# Substitutions in a nanobody against a bacterial response regulator

The target is a bacterial response regulator, or possibly one domain of it. Its site includes helical residues Pro27, Glu31, Ile34, Arg35, Arg38, Glu54 and Asp57, strand residue Leu48, and loop residues Gln50, Asp51, Glu64 and Tyr65. All structures and binding effects here are computed, not measured, and may be mistaken.

Target sequence: MSEQPIDQPNDPSLKQPISIVLIEDNPTDAELTIRALRRGRIGNNIQLLQDGAEALDFLFCRGEYTHRSMRNQPKVILLDLKLPRVSGLEVLRELKSDPRTQMIQLWC

Starting nanobody: QVQLQESGGGLVQAGGSLRLSCAASGRTDLVLTVGWFRQAPGKEREFVAAIVLSGGSTKYVDSVKGRFTISRDNSKNTVYLEMNSLKPEDTAVYYCGARLGSLAYAYLPERYNYWGQGTQVTVSS

In silico complex, binder last:
């Protein structure tokens, strides 16, 4: 098993793999989805991202997320295609066009 | 649905102090971050401070650092803004907002899902 990710400014013991990234701008839908995932015991580490621009920053370790490593990616992304500012289709195109992210399991 | 209600505003002399409260009700268990914003007449709503409810991490706009303190009491579903050394330029309607996301980009008002109605703070010289 590899060592802690480099460039972690925080406690290395806080390496928590993200199992699911949920990209959903509607708070009611996000809450319902998170509760459904918890009820099914699917992942304790769900990362909610509420718009496409923040989602790209998170997944590509940009902006406020430069501390993240491209090696710490979720197993599954749940993507709402109807997102404000950066649409879900734009997120989808970016993820599929980069070899570092194109193989992540994506559910729309 | 989350409802937010601000309280604690009022009129105060320059150099004075106020403590604002933001009480949350409804389905609050997924709210991760609460922020305070303010809006003076003719200006856009600007970021003041934010706090992550679970760990207590905070962020402040530079103009209030050292004067304002954001805190939370999770048992009361309430976030506070302690405002000290108030200046006339702090005069505004103060709003609390709640978001399901973390502290990243918490300074952007469009990243907040729920808002209170606001409480007026007026600082006279």

Numbering runs sequentially along each chain, not by an antibody scheme. Every substitution is in the binder, and each candidate is compared with the template, the best design so far.

## p.Gly101Ala/p.Arg111Lys

Would p.Gly101Ala/p.Arg111Lys, both in CDR3, make the binder better?

Result: Probably, yes; predicted binding improves.

Gly101 grazes target Gln50, and alanine also brushes target Leu48. Lys111 keeps arginine's salt bridges to target Asp51 and Glu54, rests against Gln50 instead of Asp51, and adds a backbone hydrogen bond to Gln50. It also seems to ease a like-charge approach to target Arg85. Credit cannot be divided here, and both substitutions enter the template.

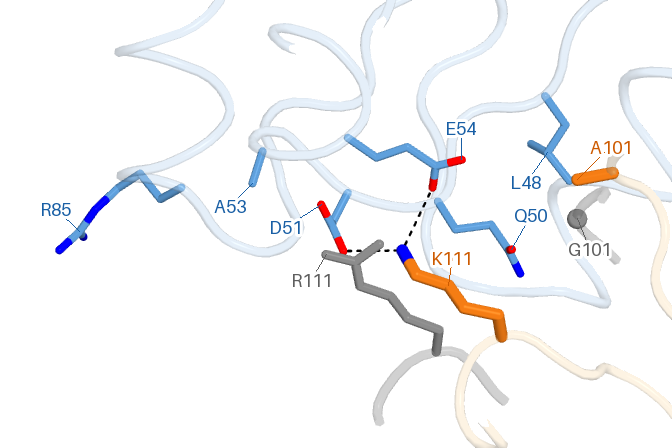
p.Gly101Ala/p.Arg111Lys near target Leu48, Gln50, Asp51, Glu54 and Arg85, with old side chains gray, new ones orange and target residues blue. In every panel, a dashed line is a polar contact in that particular model; the description keeps to bonds found in a majority of the models.

## p.Arg99Lys

Does p.Arg99Lys in CDR3 make this binder stickier to the target?

Result: Yes, it is predicted to be stickier.

In this template Arg99 hydrogen-bonds to target Gln50, and lysine does the same. The gains come elsewhere: binder Leu100 meets target Pro27, Ala101 settles against Gln50, and the Tyr105 backbone hydrogen-bonds to target Glu64. The slimmer side chain may let the loop sit more closely. Lys99 is carried forward.

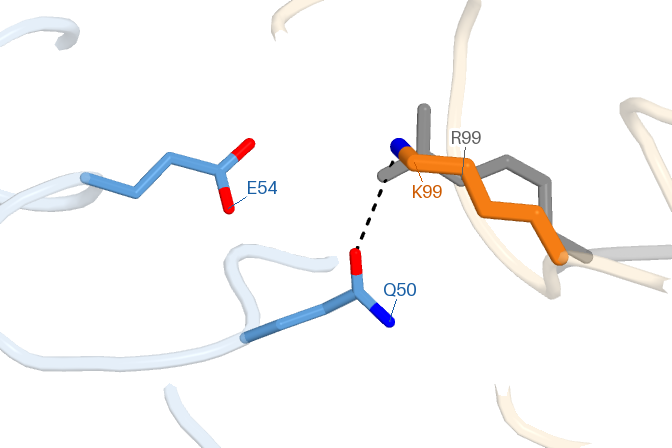
p.Arg99Lys with target Gln50 and Glu54.

## p.Leu30Ile/p.Lys111Arg

Does p.Leu30Ile/p.Lys111Arg impair binding?

Result: Yes, predicted binding is impaired.

Leu30 in CDR1 lies against target Glu31, Ile34 and Arg35, whereas isoleucine, branching nearer the backbone, misses Ile34. Arg111 keeps both salt bridges but loses the backbone hydrogen bond to target Gln50. Binder Lys99, Leu100 and Ala101 also lose contacts, which new hydrogen bonds elsewhere apparently fail to offset. The template stands.

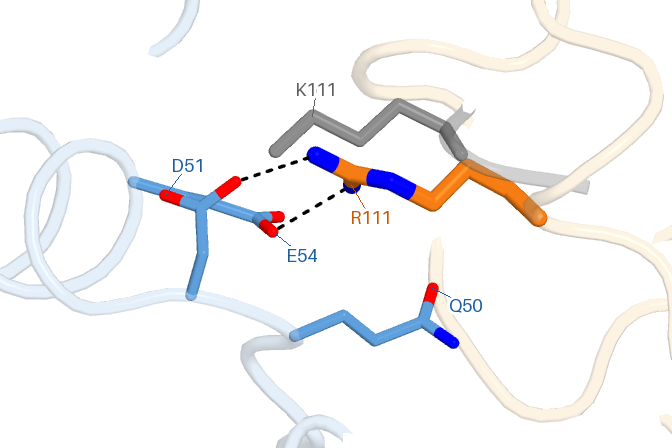
p.Lys111Arg with target Gln50, Asp51 and Glu54.

## p.Ala104Lys/p.Tyr105Asn

Does the CDR3 variant p.Ala104Lys/p.Tyr105Asn bind less well than the template?

Result: Yes, far less well, by prediction.

In the template, Ala104 touches target Tyr65. Tyr105 nestles among target Glu54, Glu64 and Tyr65 and hydrogen-bonds to Asp57 and Glu64. The variant cannot be placed reliably, so its contacts are unknown. Asparagine lacks tyrosine's ring and reach, but the long, charged lysine could also be responsible. Neither is kept.

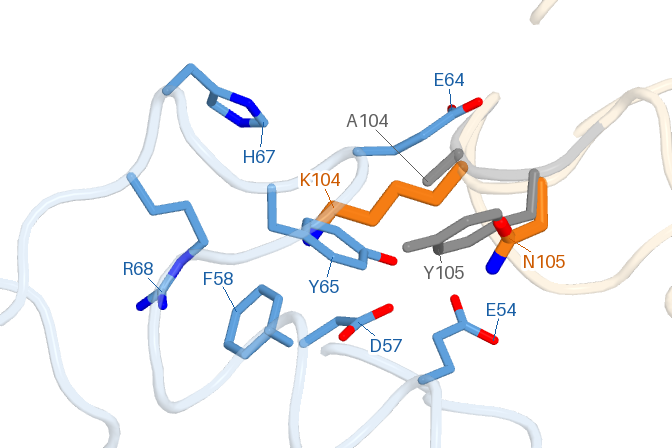
p.Ala104Lys/p.Tyr105Asn laid onto the template's pose, near target Glu54, Asp57, Glu64 and Tyr65.

## p.Lys111Arg

True or false: p.Lys111Arg alone strengthens binding.

Result: False; modelled binding gets much weaker.

Arginine reproduces lysine's contacts with target Gln50, Asp51 and Glu54. However, binder Leu100 leaves target Pro27, and Tyr105 loses its hydrogen bond to the target Glu64 backbone. The broader guanidinium group may disturb the loop, though these small changes hardly explain so large a drop. Lys111 stays.

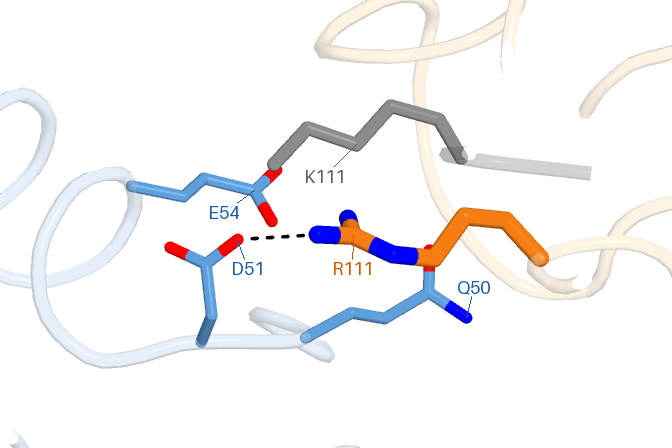
p.Lys111Arg with target Gln50, Asp51 and Glu54.

## p.Ala101Trp/p.Asn113Gln

Would p.Ala101Trp/p.Asn113Gln in CDR3 make the binder better?

Result: Probably not; it looks far worse in the model.

Gln113 preserves asparagine's contact with target Pro27 and hydrogen bond to Gln50. Trp101 trades alanine's contact with Gln50 for target Ile46 and Leu48. The binder shifts, and its Leu30 loses target Ile34 and Arg35. The bulky indole plausibly forces that move, although it is not tested alone. The template is retained.

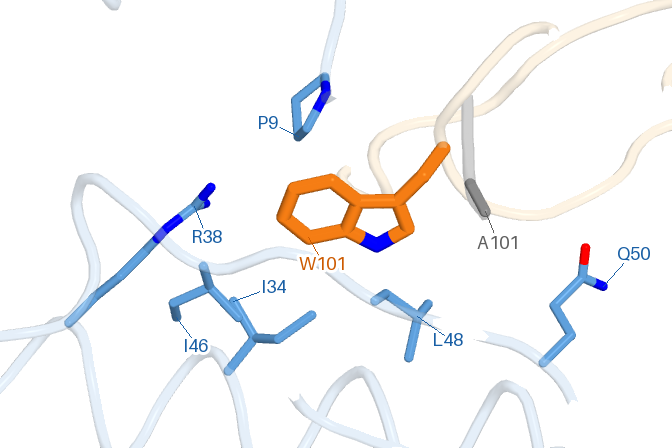
p.Ala101Trp with target residues including Ile46, Leu48 and Gln50.

## p.Leu100Tyr/p.Ala101Ile

Does p.Leu100Tyr/p.Ala101Ile make this binder stickier?

Result: No, it is expected to be much less sticky.

The template's Leu100 rests on target Pro27 and Glu31, and Ala101 on target Gln50. No dependable pose emerges for the variant. Enlarging two adjacent CDR3 residues may overfill a close fit, but we cannot say which matters more. Both are dropped.

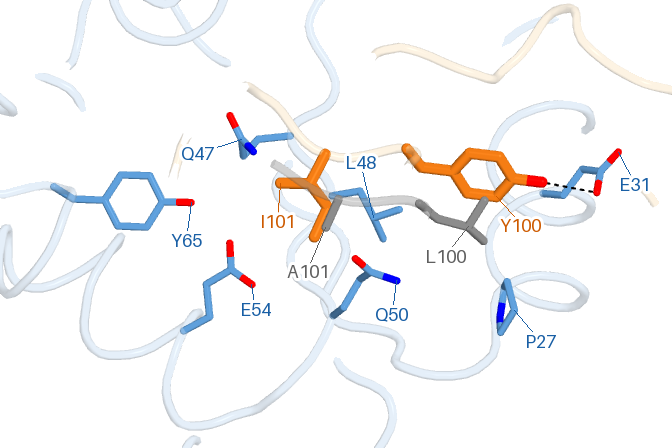
p.Leu100Tyr/p.Ala101Ile laid onto the template's pose, near target Pro27, Glu31, Leu48 and Gln50.

## p.Leu30Asn/p.Tyr105Val

Does p.Leu30Asn/p.Tyr105Val impair binding?

Result: Yes, the predicted impairment is large.

Polar Asn30 exchanges leucine's contacts along the target helix for a hydrogen bond to target Arg38. Val105 gives up tyrosine's whole network and touches only target Asp51. The pose moves, breaking the salt bridges from binder Asp29 to target Arg35 and from binder Lys59 to target Glu64. Two anchors seem to go at once, and the template is unchanged.

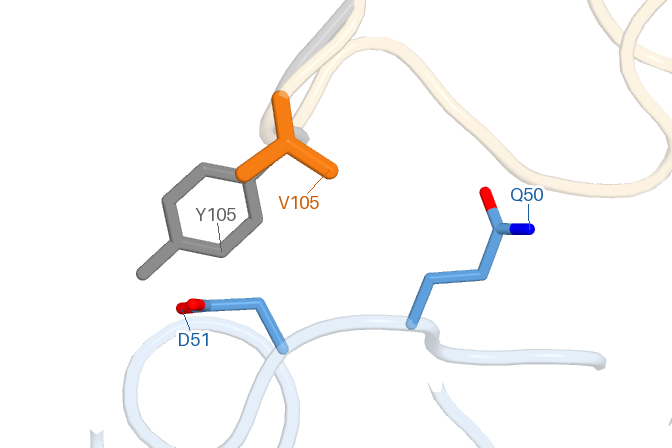
p.Tyr105Val with target Gln50 and Asp51, the old binder laid onto the new pose.

## p.Ala101Ile/p.Tyr105Trp

Does the p.Ala101Ile/p.Tyr105Trp variant bind less well than the template?

Result: Yes, the model has it binding far less well.

Its placement is too uncertain to read contacts from. Tryptophan is aromatic but lacks the hydroxyl that probably links Tyr105 to target Asp57. Isoleucine may also crowd target Gln50, where alanine fits, so either substitution could be the cause. Neither goes forward.

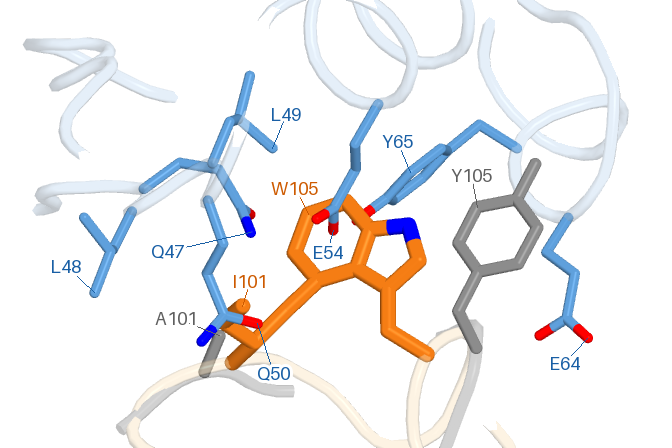
p.Ala101Ile/p.Tyr105Trp laid onto the template's pose, near target Leu48, Gln50, Glu54, Glu64 and Tyr65.

## p.Asn113Asp

True or false: p.Asn113Asp strengthens binding.

Result: False; predicted binding is essentially unchanged.

Aspartate, shaped much like asparagine, still touches target Pro27 but loses the hydrogen bond to target Gln50. That bond therefore appears to contribute little. With no gain, the template keeps Asn113.

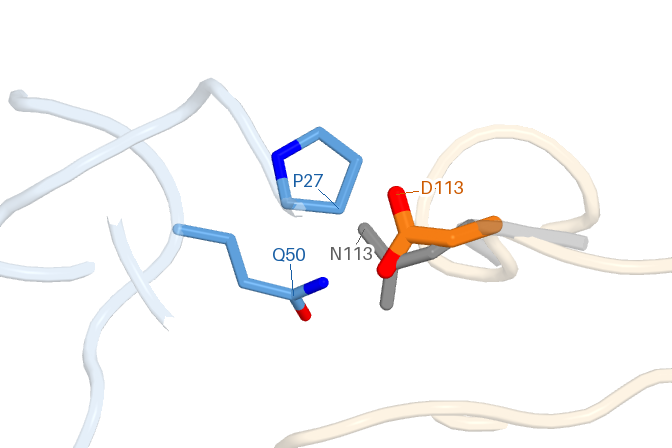
p.Asn113Asp with target Pro27 and Gln50.

## p.Leu30Tyr/p.Ala104Ser

Would p.Leu30Tyr/p.Ala104Ser make the binder better?

Result: Probably not; the prediction is far worse.

Tyr30 keeps leucine's partners and reaches target Arg38 too, while Ser104 touches target Tyr65 as alanine does. Yet binder Asp29 loses its salt bridge to target Arg35. The ring may displace that pairing, though a cost from serine cannot be excluded. Touching more residues need not help, and the template stands.

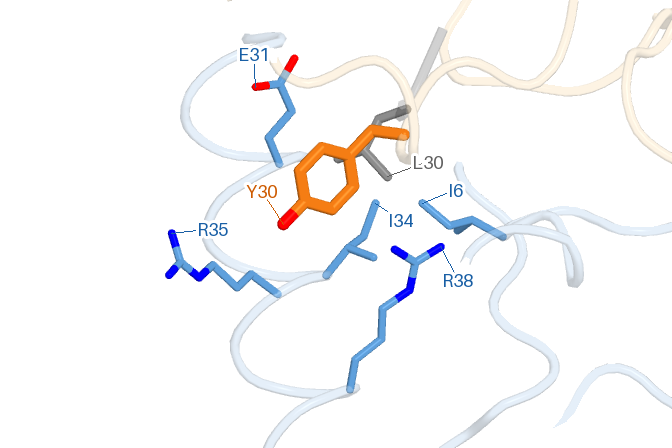
p.Leu30Tyr with target Glu31, Ile34, Arg35 and Arg38.

## p.Tyr107Leu/p.Tyr114Asn

Does p.Tyr107Leu/p.Tyr114Asn in CDR3 make this binder stickier?

Result: No, it is computed to be far less sticky.

In the template, Tyr107 only skims target Glu64, while Tyr114 hydrogen-bonds to target Glu31. The variant finds no trustworthy pose. Asparagine may be too short to reach Glu31, and either ring might help support the loop. Both tyrosines stay.

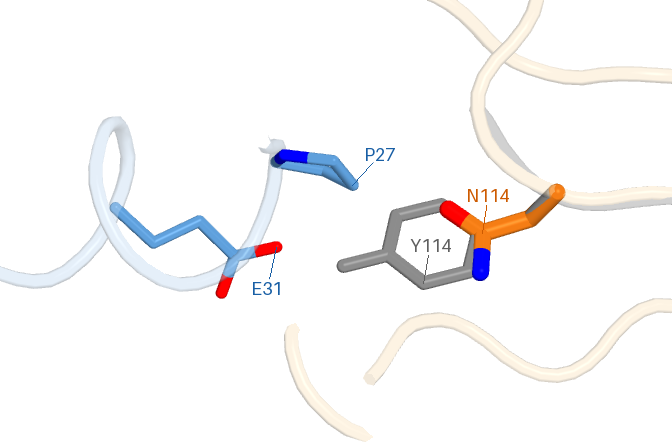
p.Tyr114Asn laid onto the template's pose, with target Pro27 and Glu31.

## p.Leu108Arg

Does p.Leu108Arg in CDR3 impair binding?

Result: No; predicted binding is left intact.

Neither leucine nor arginine makes a lasting contact with the target. The site has several acidic residues, but a positive charge presumably gains little without a partner in reach. The substitution is not adopted.

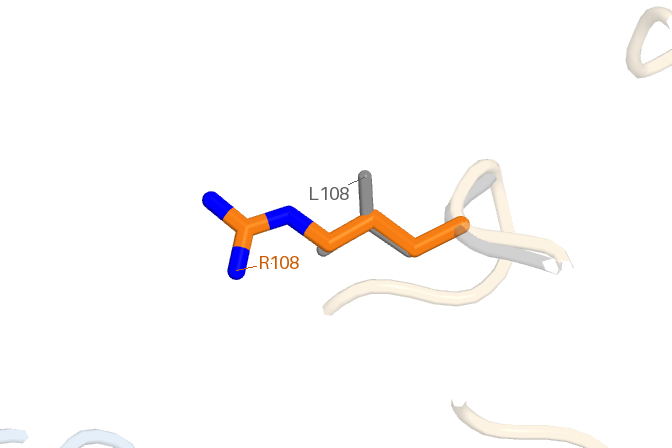
p.Leu108Arg, with no target residue close enough to draw.

## p.Leu30Phe/p.Lys111Asn

Does the p.Leu30Phe/p.Lys111Asn variant bind less well than the template?

Result: Yes, it is predicted to bind much less well.

The model cannot settle on a pose. Neutral Asn111 cannot replace lysine's salt bridges to target Asp51 and Glu54, and phenylalanine may fit poorly where leucine meets target Glu31, Ile34 and Arg35. The two effects cannot be separated, and the pair is discarded.

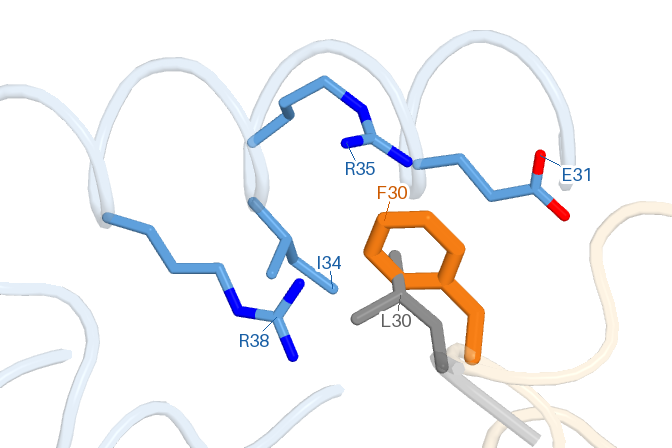
p.Leu30Phe with target Glu31, Ile34, Arg35 and Arg38.

## p.Val31Leu/p.Val52Ala

True or false: p.Val31Leu/p.Val52Ala strengthens binding.

Result: True, modelled binding improves.

Neither position 31 in CDR1 nor position 52 in CDR2 touches the target consistently, before or after, so contacts do not explain the gain. An effect on loop shape is conceivable. Both substitutions join the template.

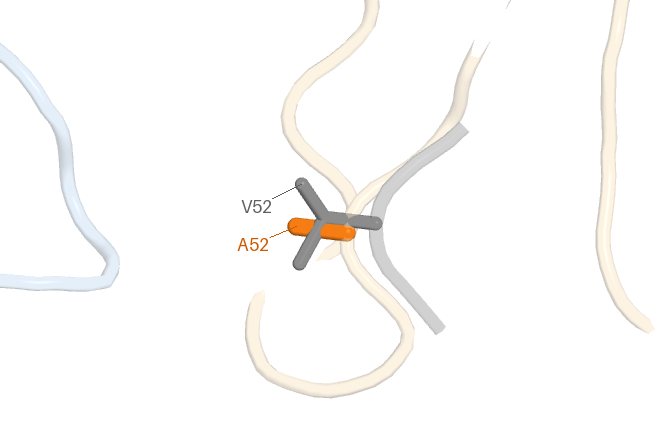
p.Val52Ala, with no target residue near enough to show.

## p.Leu108Arg

Would p.Leu108Arg make the binder better on this updated template?

Result: Probably not; the prediction looks unchanged.

Again, neither side chain engages the target steadily. Binder Asn113 loses its hydrogen bond to target Gln50 at no evident cost, consistent with p.Asn113Asp. Leu108 stays.

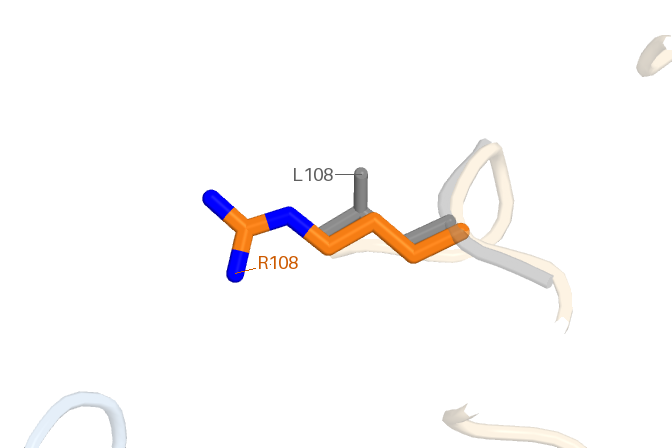
p.Leu108Arg, with no target residue within drawing range.

## The best design

The best design carries p.Val31Leu/p.Val52Ala/p.Arg99Lys/p.Gly101Ala/p.Arg111Lys. It is predicted to bind far better than the starting nanobody, with moderate confidence in the modelled interface.

Final sequence: QVQLQESGGGLVQAGGSLRLSCAASGRTDLLLTVGWFRQAPGKEREFVAAIALSGGSTKYVDSVKGRFTISRDNSKNTVYLEMNSLKPEDTAVYYCGAKLASLAYAYLPEKYNYWGQGTQVTVSS

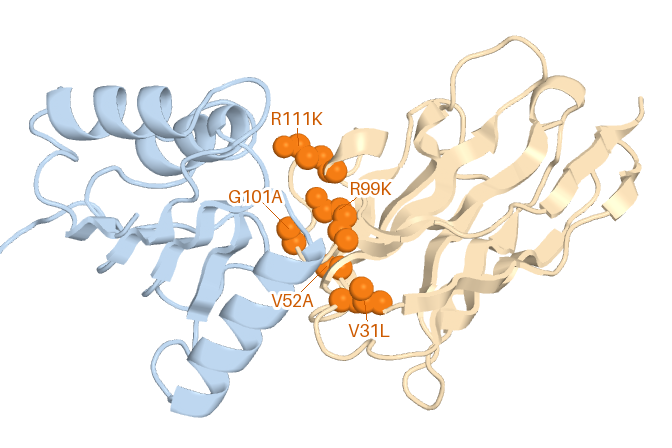
The whole final complex, target pale blue and binder pale orange, with side chains that differ from the start as orange spheres.

## What does this target want from a binder?

In CDR3, the predictions favor tyrosine at 105, offering a ring and hydrogen bonds to the target patch of Glu54, Asp57, Glu64 and Tyr65. They favor lysine over arginine both at 111, which pairs with target Asp51 and Glu54, and at 99. Leu100 covers target Pro27 and Glu31, small alanines at 101 and 104 fit against target Leu48, Gln50 and Tyr65, and Tyr114 reaches Glu31.

Outside CDR3, they favor Leu30 against the target helix, with salt bridges from binder Asp29 to target Arg35 and from binder Lys59 to target Glu64. Leu31 and Ala52 are favored as a pair, for unclear reasons. Binder position 108 tolerates arginine, and 113 tolerates aspartate.

The predictions argue against bulkier residues at binder positions 100 and 101, against replacing Leu30 or Tyr105, and against removing Tyr107 and Tyr114 together. Those warnings all come from paired substitutions, so each position's share is uncertain. The clearest single thing to avoid is arginine at 111, where keeping the charge does not preserve the predicted binding.